# Tuning a minibinder against YccM, mutation by mutation

The most distinctive residue at this site is a phenylalanine in a cysteine-rich loop. It belongs to the target, the electron transport protein YccM from Blautia, and faces a helical binder of 75 residues.

Target sequence: MKKNHIGNLNKTQCFGCTACAYTCPFGAIIMERDQEGFFYPRVDEQKCTDCGRCRRICPSVNPKDMTNSP

Starting binder: SVKRIIRRIIRALRRMASKSNKRQARRLVEKLNYLDEQGVSKKTLRFLLRNLIRQVNSKDFKRVLKDALKEVENQ

Predicted complex (target, then binder):
Amino acid sequence: MKKNHIGNLNKTQCFGCTACAYTCPFGAIIMERDQEGFFYPRVDEQKCTDCGRCRRICPSVNPKDMTNSP
Amino acid sequence: SVKRIIRRIIRALRRMASKSNKRQARRLVEKLNYLDEQGVSKKTLRFLLRNLIRQVNSKDFKRVLKDALKEVENQ
């Protein structure tokens, strides 16, 4: 079964912040620029352990993690 | 409010879209609509706007985003 990493995120939801690449302890994620100049993560499946850190840090997956106001 | 700021950016981008930057404008609007749907915090919006500004090469789009970033920072 395919791993559930940030590379599977809908590109509309990615804002190119690079946090996922920075947080990956295995160096599995590289940010790549598309045709319109937007950055998106590409994940090396062999390095990825499916640990979930990239999903947890992503503002689009967990926007509430950056809010503490009611 | 965050929603009001986001919607203002979307309107401005749609007004400024031309044949040469239409695809970039559409991509930005799609991302901003997603933010509006999620109800992100001011901190999150500030962070994401900074990242979008670095990726955009249109001077007009950069100006719109930078003005919105200043508005968020005044709150």
């Amino acid at each position: 079964m395919k791993k559930n990493h940030i590379g599977n995120l809908n590109k509309t939801q990615c804002f190119g912040c690079t946090a996922c690449a920075y947080t990956c302890p295995f160096g599995a994620i590289i940010m790549e620029r598309d045709q319109e100049g937007f950055f998106y993560p590409r994940v090396d499946e062999q390095k990825c352990t499916d640990c979930g850190r990239c999903r947890r840090i992503c503002p689009s997956v967990n926007p509430k993690d950056m809010t503490n106001s009611p | 409010s965050v929603k009001r700021i986001i919607r203002r950016i979307i309107r401005a981008l749609r007004r400024m879209a031309s044949k040469s930057n239409k695809r970039q404008a559409r991509r930005l609007v799609e991302k901003l609509n997603y933010l509006d749907e999620q109800g992100v915090s001011k901190k999150t919006l500030r962070f994401l706007l900074r990242n979008l500004i670095r990726q955009v090469n249109s001077k007009d789009f950069k100006r719109v985003l930078k003005d919105a970033l200043k508005e968020v920072e005044n709150q």

Structures and outcomes here are computed rather than measured, with each mutation's effect inferred from how favorable the predicted interface looks.

At the start, the binder's second and third helices surround that phenylalanine, target Phe15, with Lys31, Tyr34, Leu35, Leu48 and Leu52. Nearby, binder Gln24, Arg27 and Leu28 cover target Phe38, while binder Arg23 and Arg27 pair with acidic target side chains. All mutations are in the binder, and each mutant is built from and compared with the best design so far.

## Lys31→Thr

Lys31, on helix 2, hydrogen-bonds to the backbone of target Lys11 and Cys14 and to target Tyr40, and lies against Thr12, Phe15 and Phe38. Threonine is predicted to diminish binding. It bonds to the target's Thr12 backbone and still meets Phe15, but appears too short to reach the lysine's polar partners. Lysine stays.

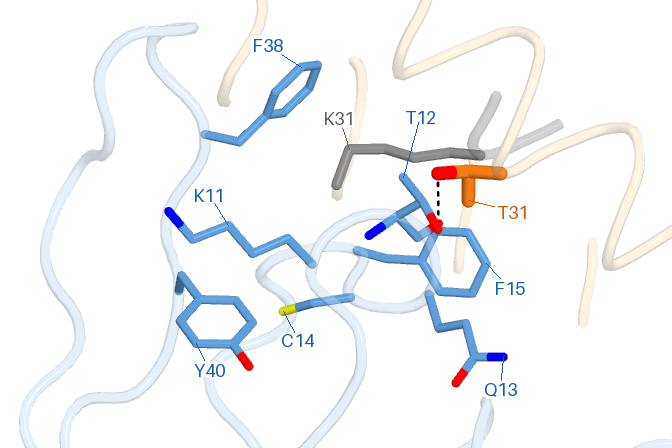
Lys31→Thr, with the old side chain gray, the new one orange and target residues, including Lys11, Cys14, Phe15 and Tyr40, blue. In every panel, a dashed line is a polar contact in that particular model; a bond that most other predictions lack is treated as absent in the text.

## Tyr34→Met and Leu48→Arg

Tyr34 on helix 2 touches target Gln13, Phe15 and Ser60, bonding to the serine's backbone, while Leu48 on helix 3 rests on Phe15. Predicted affinity holds level, and the pair is not kept. Methionine contacts target Thr12 and Gln13, and arginine retains Phe15 while bonding to Ser60, so one mutation may offset the other.

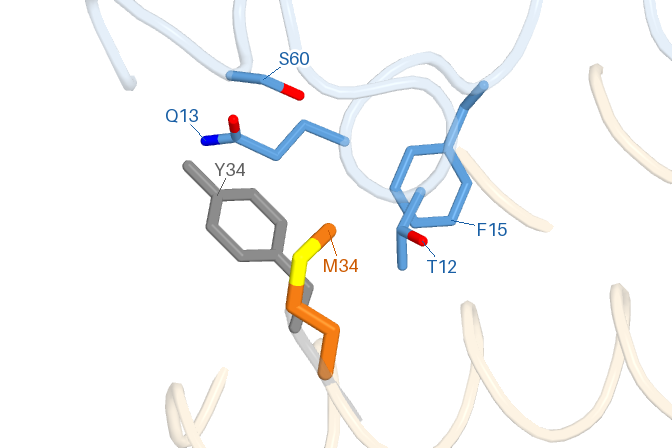
Tyr34→Met beside target Thr12, Gln13, Phe15 and Ser60.

## Lys31→Asn

A neutral amide replaces the lysine that links target Lys11, Cys14 and Tyr40. This mutant underperforms in silico and is dropped. Asparagine keeps the bond to the Cys14 backbone but loses those to Lys11 and Tyr40, and the binder shifts. Polarity without lysine's reach or charge seems insufficient.

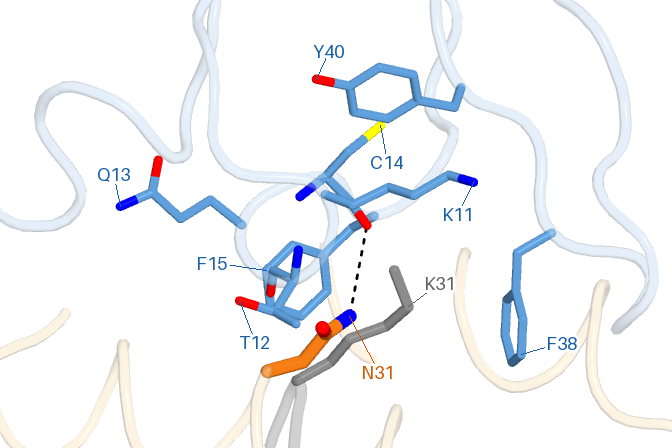
Lys31→Asn among target Lys11, Thr12, Cys14, Phe15 and Tyr40.

## Lys31→Gly

Glycine removes the side chain that runs past target Phe15 and Phe38 to the backbone of Lys11 and Cys14. Predicted affinity falls, so lysine remains. The binder repositions and picks up target Pro63, which apparently cannot make up for the lost hydrogen bonds. Glycine may also weaken the helix.

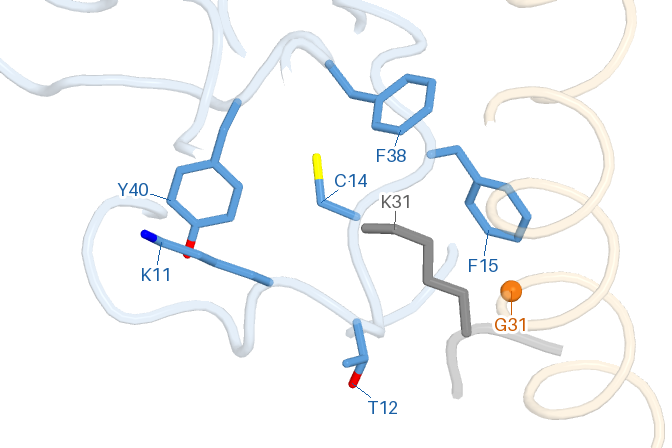
Lys31→Gly with target Lys11, Cys14, Phe15, Phe38 and Tyr40.

## Glu30→Leu and Asn51→Ala

Glu30 on helix 2 only grazes target Thr12, and Asn51 on helix 3 sits against target Gly16 and Cys17. Together the mutations are predicted to boost binding, and both carry forward. Leucine settles on Thr12, alanine keeps Cys17, and binder Gln55 gains target Gly16, though binder Arg27 loses its salt bridge to target Glu36. A small, helix-favoring alanine may suit this close approach, but the mutant does not separate the two effects.

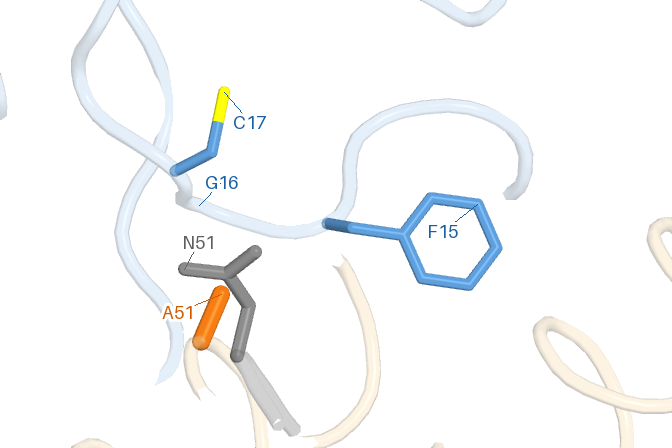
Asn51→Ala facing target Phe15, Gly16 and Cys17.

## Lys31→Tyr and Leu52→Met

Tyrosine replaces the lysine bonded to target Lys11, Cys14 and Tyr40, and methionine replaces a helix 3 leucine touching target Phe15. Predicted affinity decreases sharply, and neither is kept. The binder cannot be placed reliably, so there are no new contacts to interpret. A bulky ring may fit poorly in the lysine's place, although methionine could contribute.

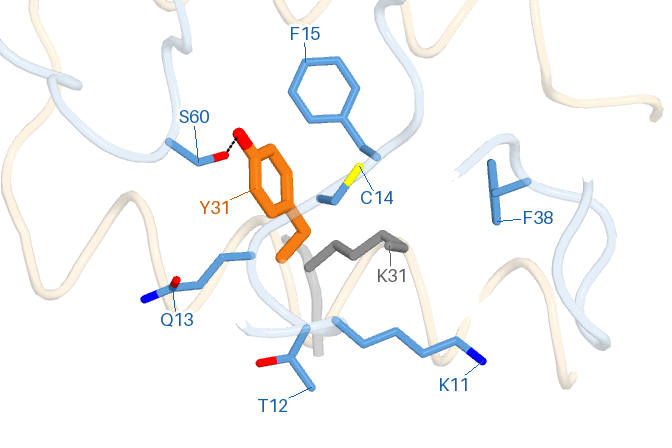
Lys31→Tyr with target Lys11, Cys14, Phe15, Phe38 and Ser60.

## Gly39→Tyr

Gly39, in the loop between helices 2 and 3, just brushes target Thr67. With tyrosine, predicted binding is essentially unchanged, and glycine stays. The ring reaches target Asn68, and binder Arg27 regains its bridge to target Glu36, but these contacts seem to add little.

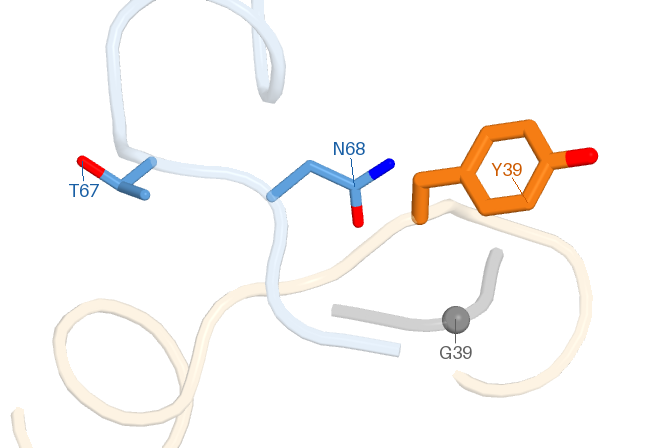
Gly39→Tyr near target Thr67 and Asn68.

## Leu32→Phe

Leu32 on helix 2 has no consistent contact with the target. The phenylalanine mutant is expected to be a stronger binder and becomes the best design so far. Its ring meets target Phe15, which binder Tyr34 lets go. Binder Val40 and Ser41 now engage target Pro63, the latter through a backbone-to-backbone hydrogen bond, and binder Lys43 reaches target Ser69. The gain may come from aromatic packing, from better seating of the binder's loop, or from both.

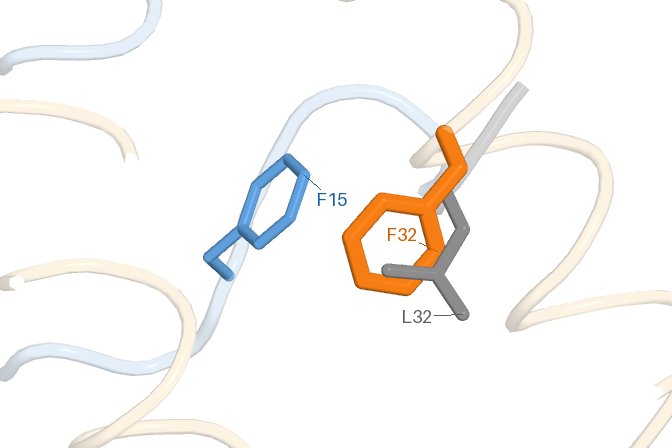
Leu32→Phe next to target Phe15.

## Lys43→Arg

Lys43, early in helix 3, leans on target Ser69. Arginine leaves predicted affinity about where it was and is not adopted. It finds no lasting partner, suggesting that the serine contact matters little.

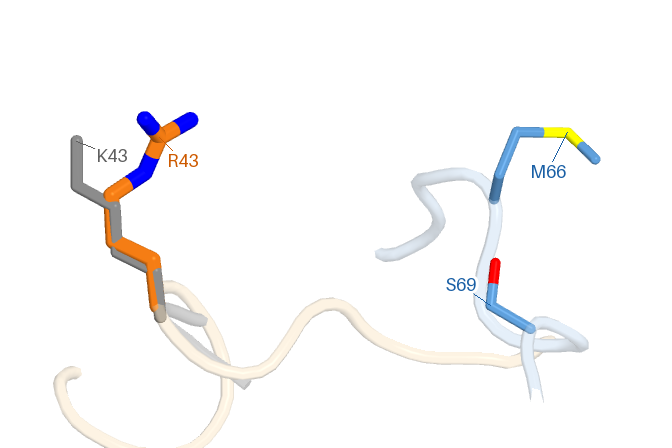
Lys43→Arg near target Met66 and Ser69.

## Lys43→Leu and Leu52→Gly

Here Lys43, touching target Ser69, changes along with Leu52, which now contacts both target Phe15 and Phe38. The result is expected to be a weaker binder and is set aside. Leu43 finds target Met66, while Gly52 scarcely reaches Phe15 and binder Gln55 loses its bond to target Gly16. Uncovering the aromatic patch and putting glycine in a helix are plausible costs, though neither mutation is tested alone.

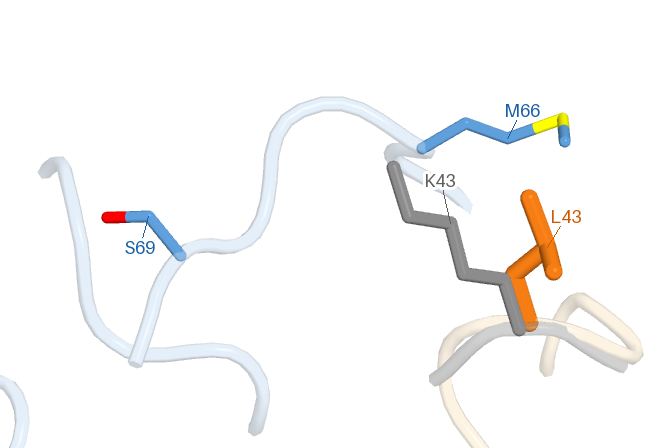
Lys43→Leu alongside target Met66 and Ser69.

## Lys31→Val and Ala51→Leu

Lys31 bonds to the backbone of target Lys11 and Cys14, and Ala51 rests on target Cys17. This mutant underperforms by a wide margin in silico and is discarded. Valine touches target Gln13 and Phe15, but its side chain cannot hydrogen-bond, while leucine extends from target Cys17 to Ala19. The loss fits the other Lys31 replacements, and extra bulk at position 51 may compound it.

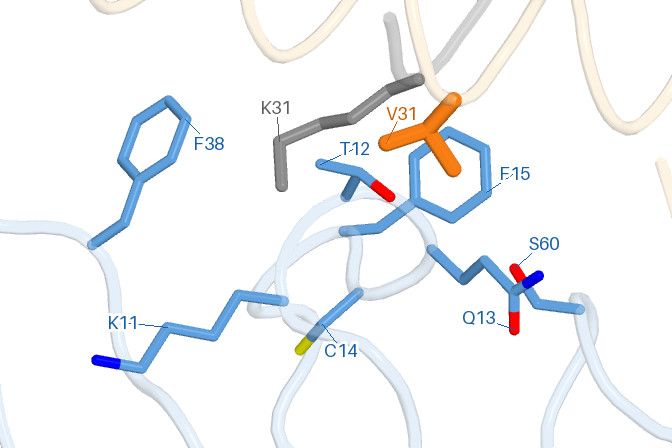
Lys31→Val among target Lys11, Gln13, Cys14 and Phe15.

## Arg27→Met

Arg27 on helix 2 forms salt bridges with target Asp34 and Glu36 and lies over Phe38. Predicted affinity rises with methionine, which is carried forward. The bridges disappear, but methionine spans target Thr12 and Phe38, and binder Lys31 regains contact with Thr12. Exposed salt bridges often contribute little because water competes for the charges, so nonpolar packing may be worth more here. Removing a positive charge beside Lys31 could also help.

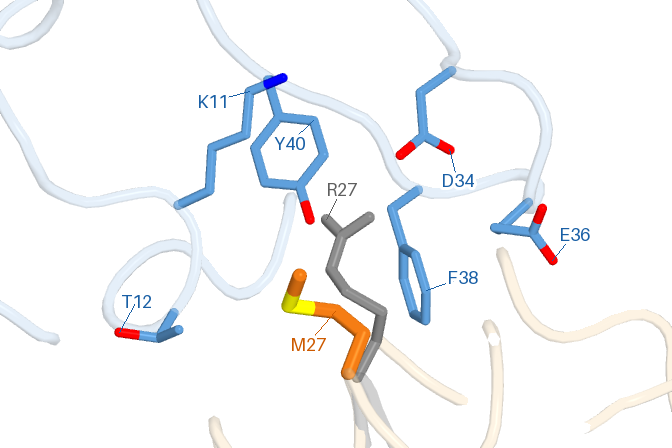
Arg27→Met with target Thr12, Asp34, Glu36 and Phe38.

## Arg54→Asn

Arg54 on helix 3 makes only glancing contact with target Cys17. The mutant performs much the same in silico, so arginine stays. Asparagine merely skims target Arg33, consistent with a position on the fringe of the interface.

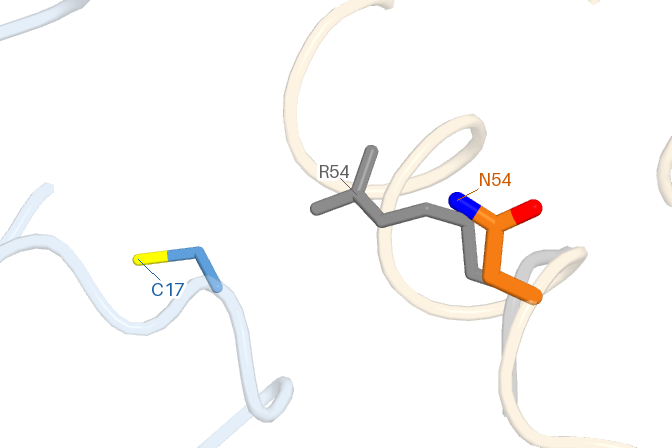
Arg54→Asn near target Cys17.

## Val40→Leu

Val40, in the binder's loop, sits against target Pro63. Leucine is predicted to diminish binding and is rejected. Although larger, it hardly meets the proline; binder Leu35 also loses Pro63, and binder Thr44 loses target Pro59. The compact valine probably lets this whole region sit closer.

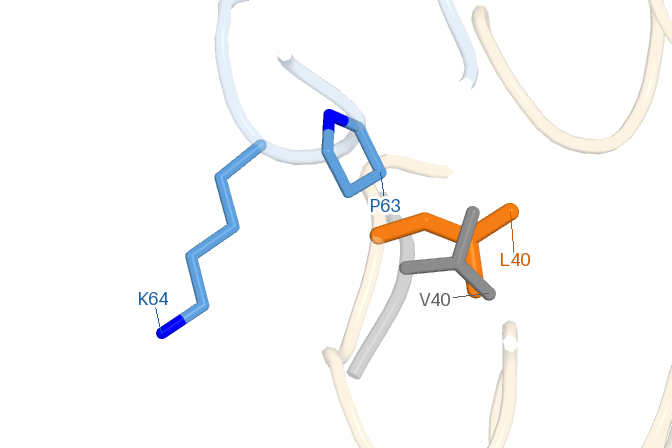
Val40→Leu beside target Pro63 and Lys64.

## Leu30→Glu and Lys66→Glu

Leu30, on target Thr12, reverts to glutamate, while Lys66 on helix 4, with no regular target partner, reverses its charge. Predicted affinity hardly moves, and the pair is not kept. Glu30 still contacts Thr12, and Glu66 stays off the target. This hints that Ala51 mattered more in the earlier pairing, although the background now differs and Glu66 could mask an effect.

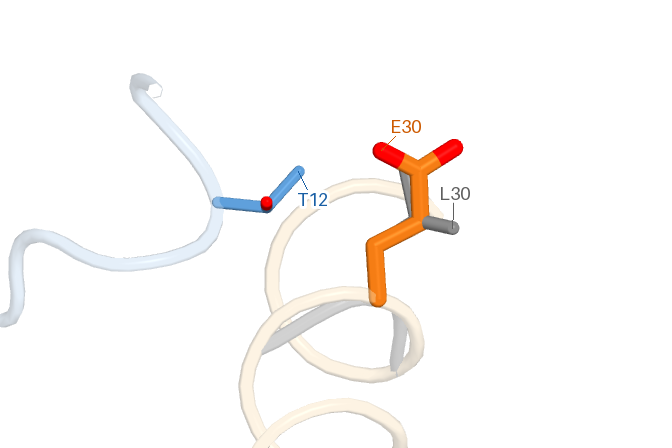
Leu30→Glu against target Thr12.

## Phe47→Asp

Phe47 on helix 3 touches target Cys17, Pro59 and Pro70. The aspartate mutant is expected to bind about equally well, and phenylalanine is retained. Aspartate keeps none of that packing, so the contacts do not explain why it is tolerated.

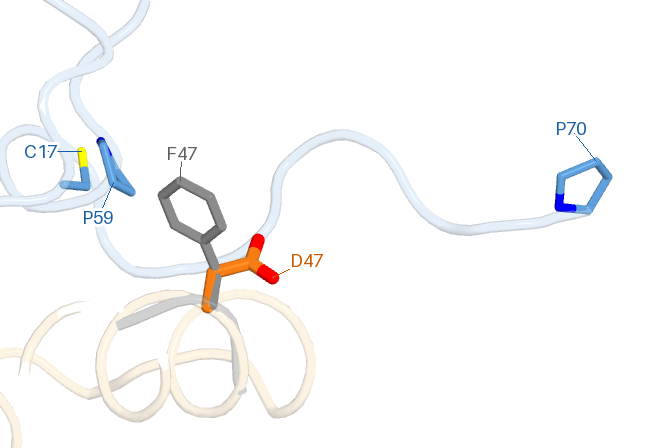
Phe47→Asp with target Cys17, Pro59 and Pro70.

## Leu49→Ile and Val64→Ile

Neither Leu49 on helix 3 nor Val64 on helix 4 engages the target consistently. Predicted binding stays flat, and neither mutation is adopted. The isoleucines also remain off the interface, and such conservative swaps probably leave the fold intact.

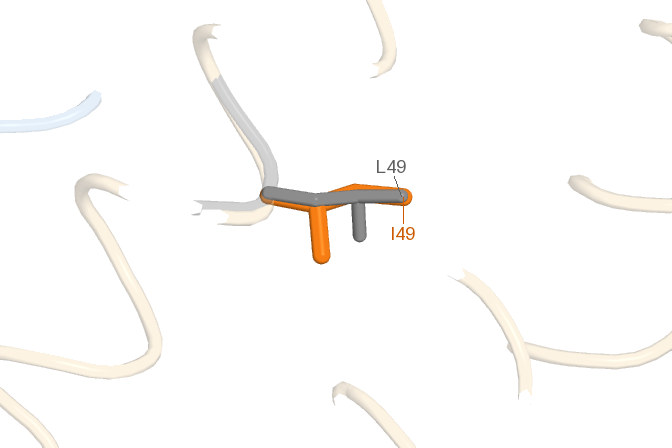
Leu49→Ile, with no target residue close enough to draw.

## Gln24→Glu and Leu30→Arg

Gln24 on helix 2 bonds to the backbone of target Glu36 and touches Phe38, while Leu30 lies on target Thr12. In silico, the mutant roughly ties the best design so far and is left behind. Glutamate keeps Phe38 but loses the backbone bond. New hydrogen bonds, from Arg30 to target Thr12 and from binder Asn57 to the target's Glu36 backbone, may compensate.

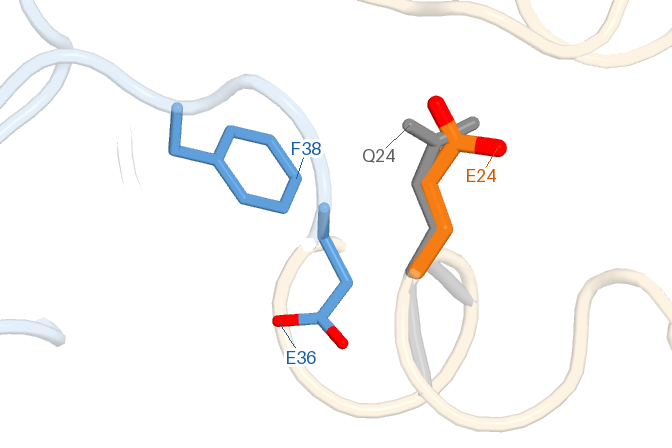
Gln24→Glu beside target Glu36 and Phe38.

## Gln24→Glu and Lys43→Arg

Gln24, on target Glu36 and Phe38, now changes together with Lys43, on target Ser69. No clear change in affinity is predicted, and neither is kept. Glutamate again holds Phe38, while arginine only brushes target Met66 and Ser69. Binder Asn57 once more bonds to the target's Glu36 backbone, perhaps standing in for the glutamine.

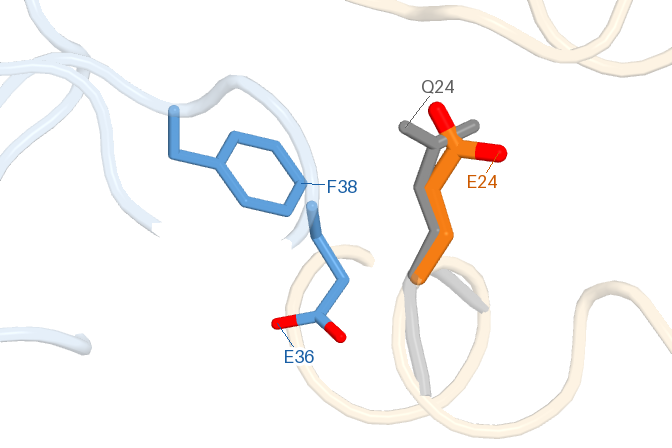
Gln24→Glu facing target Glu36 and Phe38.

## The design with Arg27→Met, Glu30→Leu, Leu32→Phe and Asn51→Ala

The overall best design carries these four mutations. It is expected to be a far stronger binder than the start, and its interface is predicted with confidence.

Final binder: SVKRIIRRIIRALRRMASKSNKRQARMLVLKFNYLDEQGVSKKTLRFLLRALIRQVNSKDFKRVLKDALKEVENQ

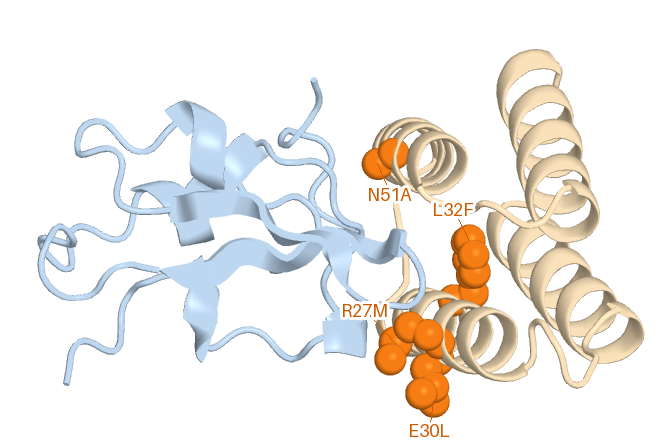
The final complex, with the target pale blue, the binder pale orange and side chains that differ from the start as orange spheres.

Above all, the predictions favor lysine at binder position 31, where a long, slender chain can pass target Phe15 and Phe38 and deliver an amine to the backbone of Lys11 and Cys14. Every mutant lacking it fares worse, whether it is replaced alone or in a pair.

Around that lysine, they favor nonpolar cover for the target's phenylalanines, supplied by binder Met27, Leu28, Leu35, Leu48 and Leu52, with Gln55 bonding to the neighboring target backbone. Methionine is preferred to a salt-bridging arginine at 27. Phenylalanine is favored at 32, though its contact with target Phe15 is not a steady feature of the final complex, so it may act partly through the binder's shape. Compact residues appear to suit the close approaches: valine at 40 against target Pro63 and, less certainly, alanine at 51 against target Cys17.

Binder positions 24, 30, 39, 43, 47 and 54 each tolerate at least one substitution and look less demanding. The predictions argue against replacing Lys31, lengthening Val40 to leucine and, probably, stripping the side chain from Leu52.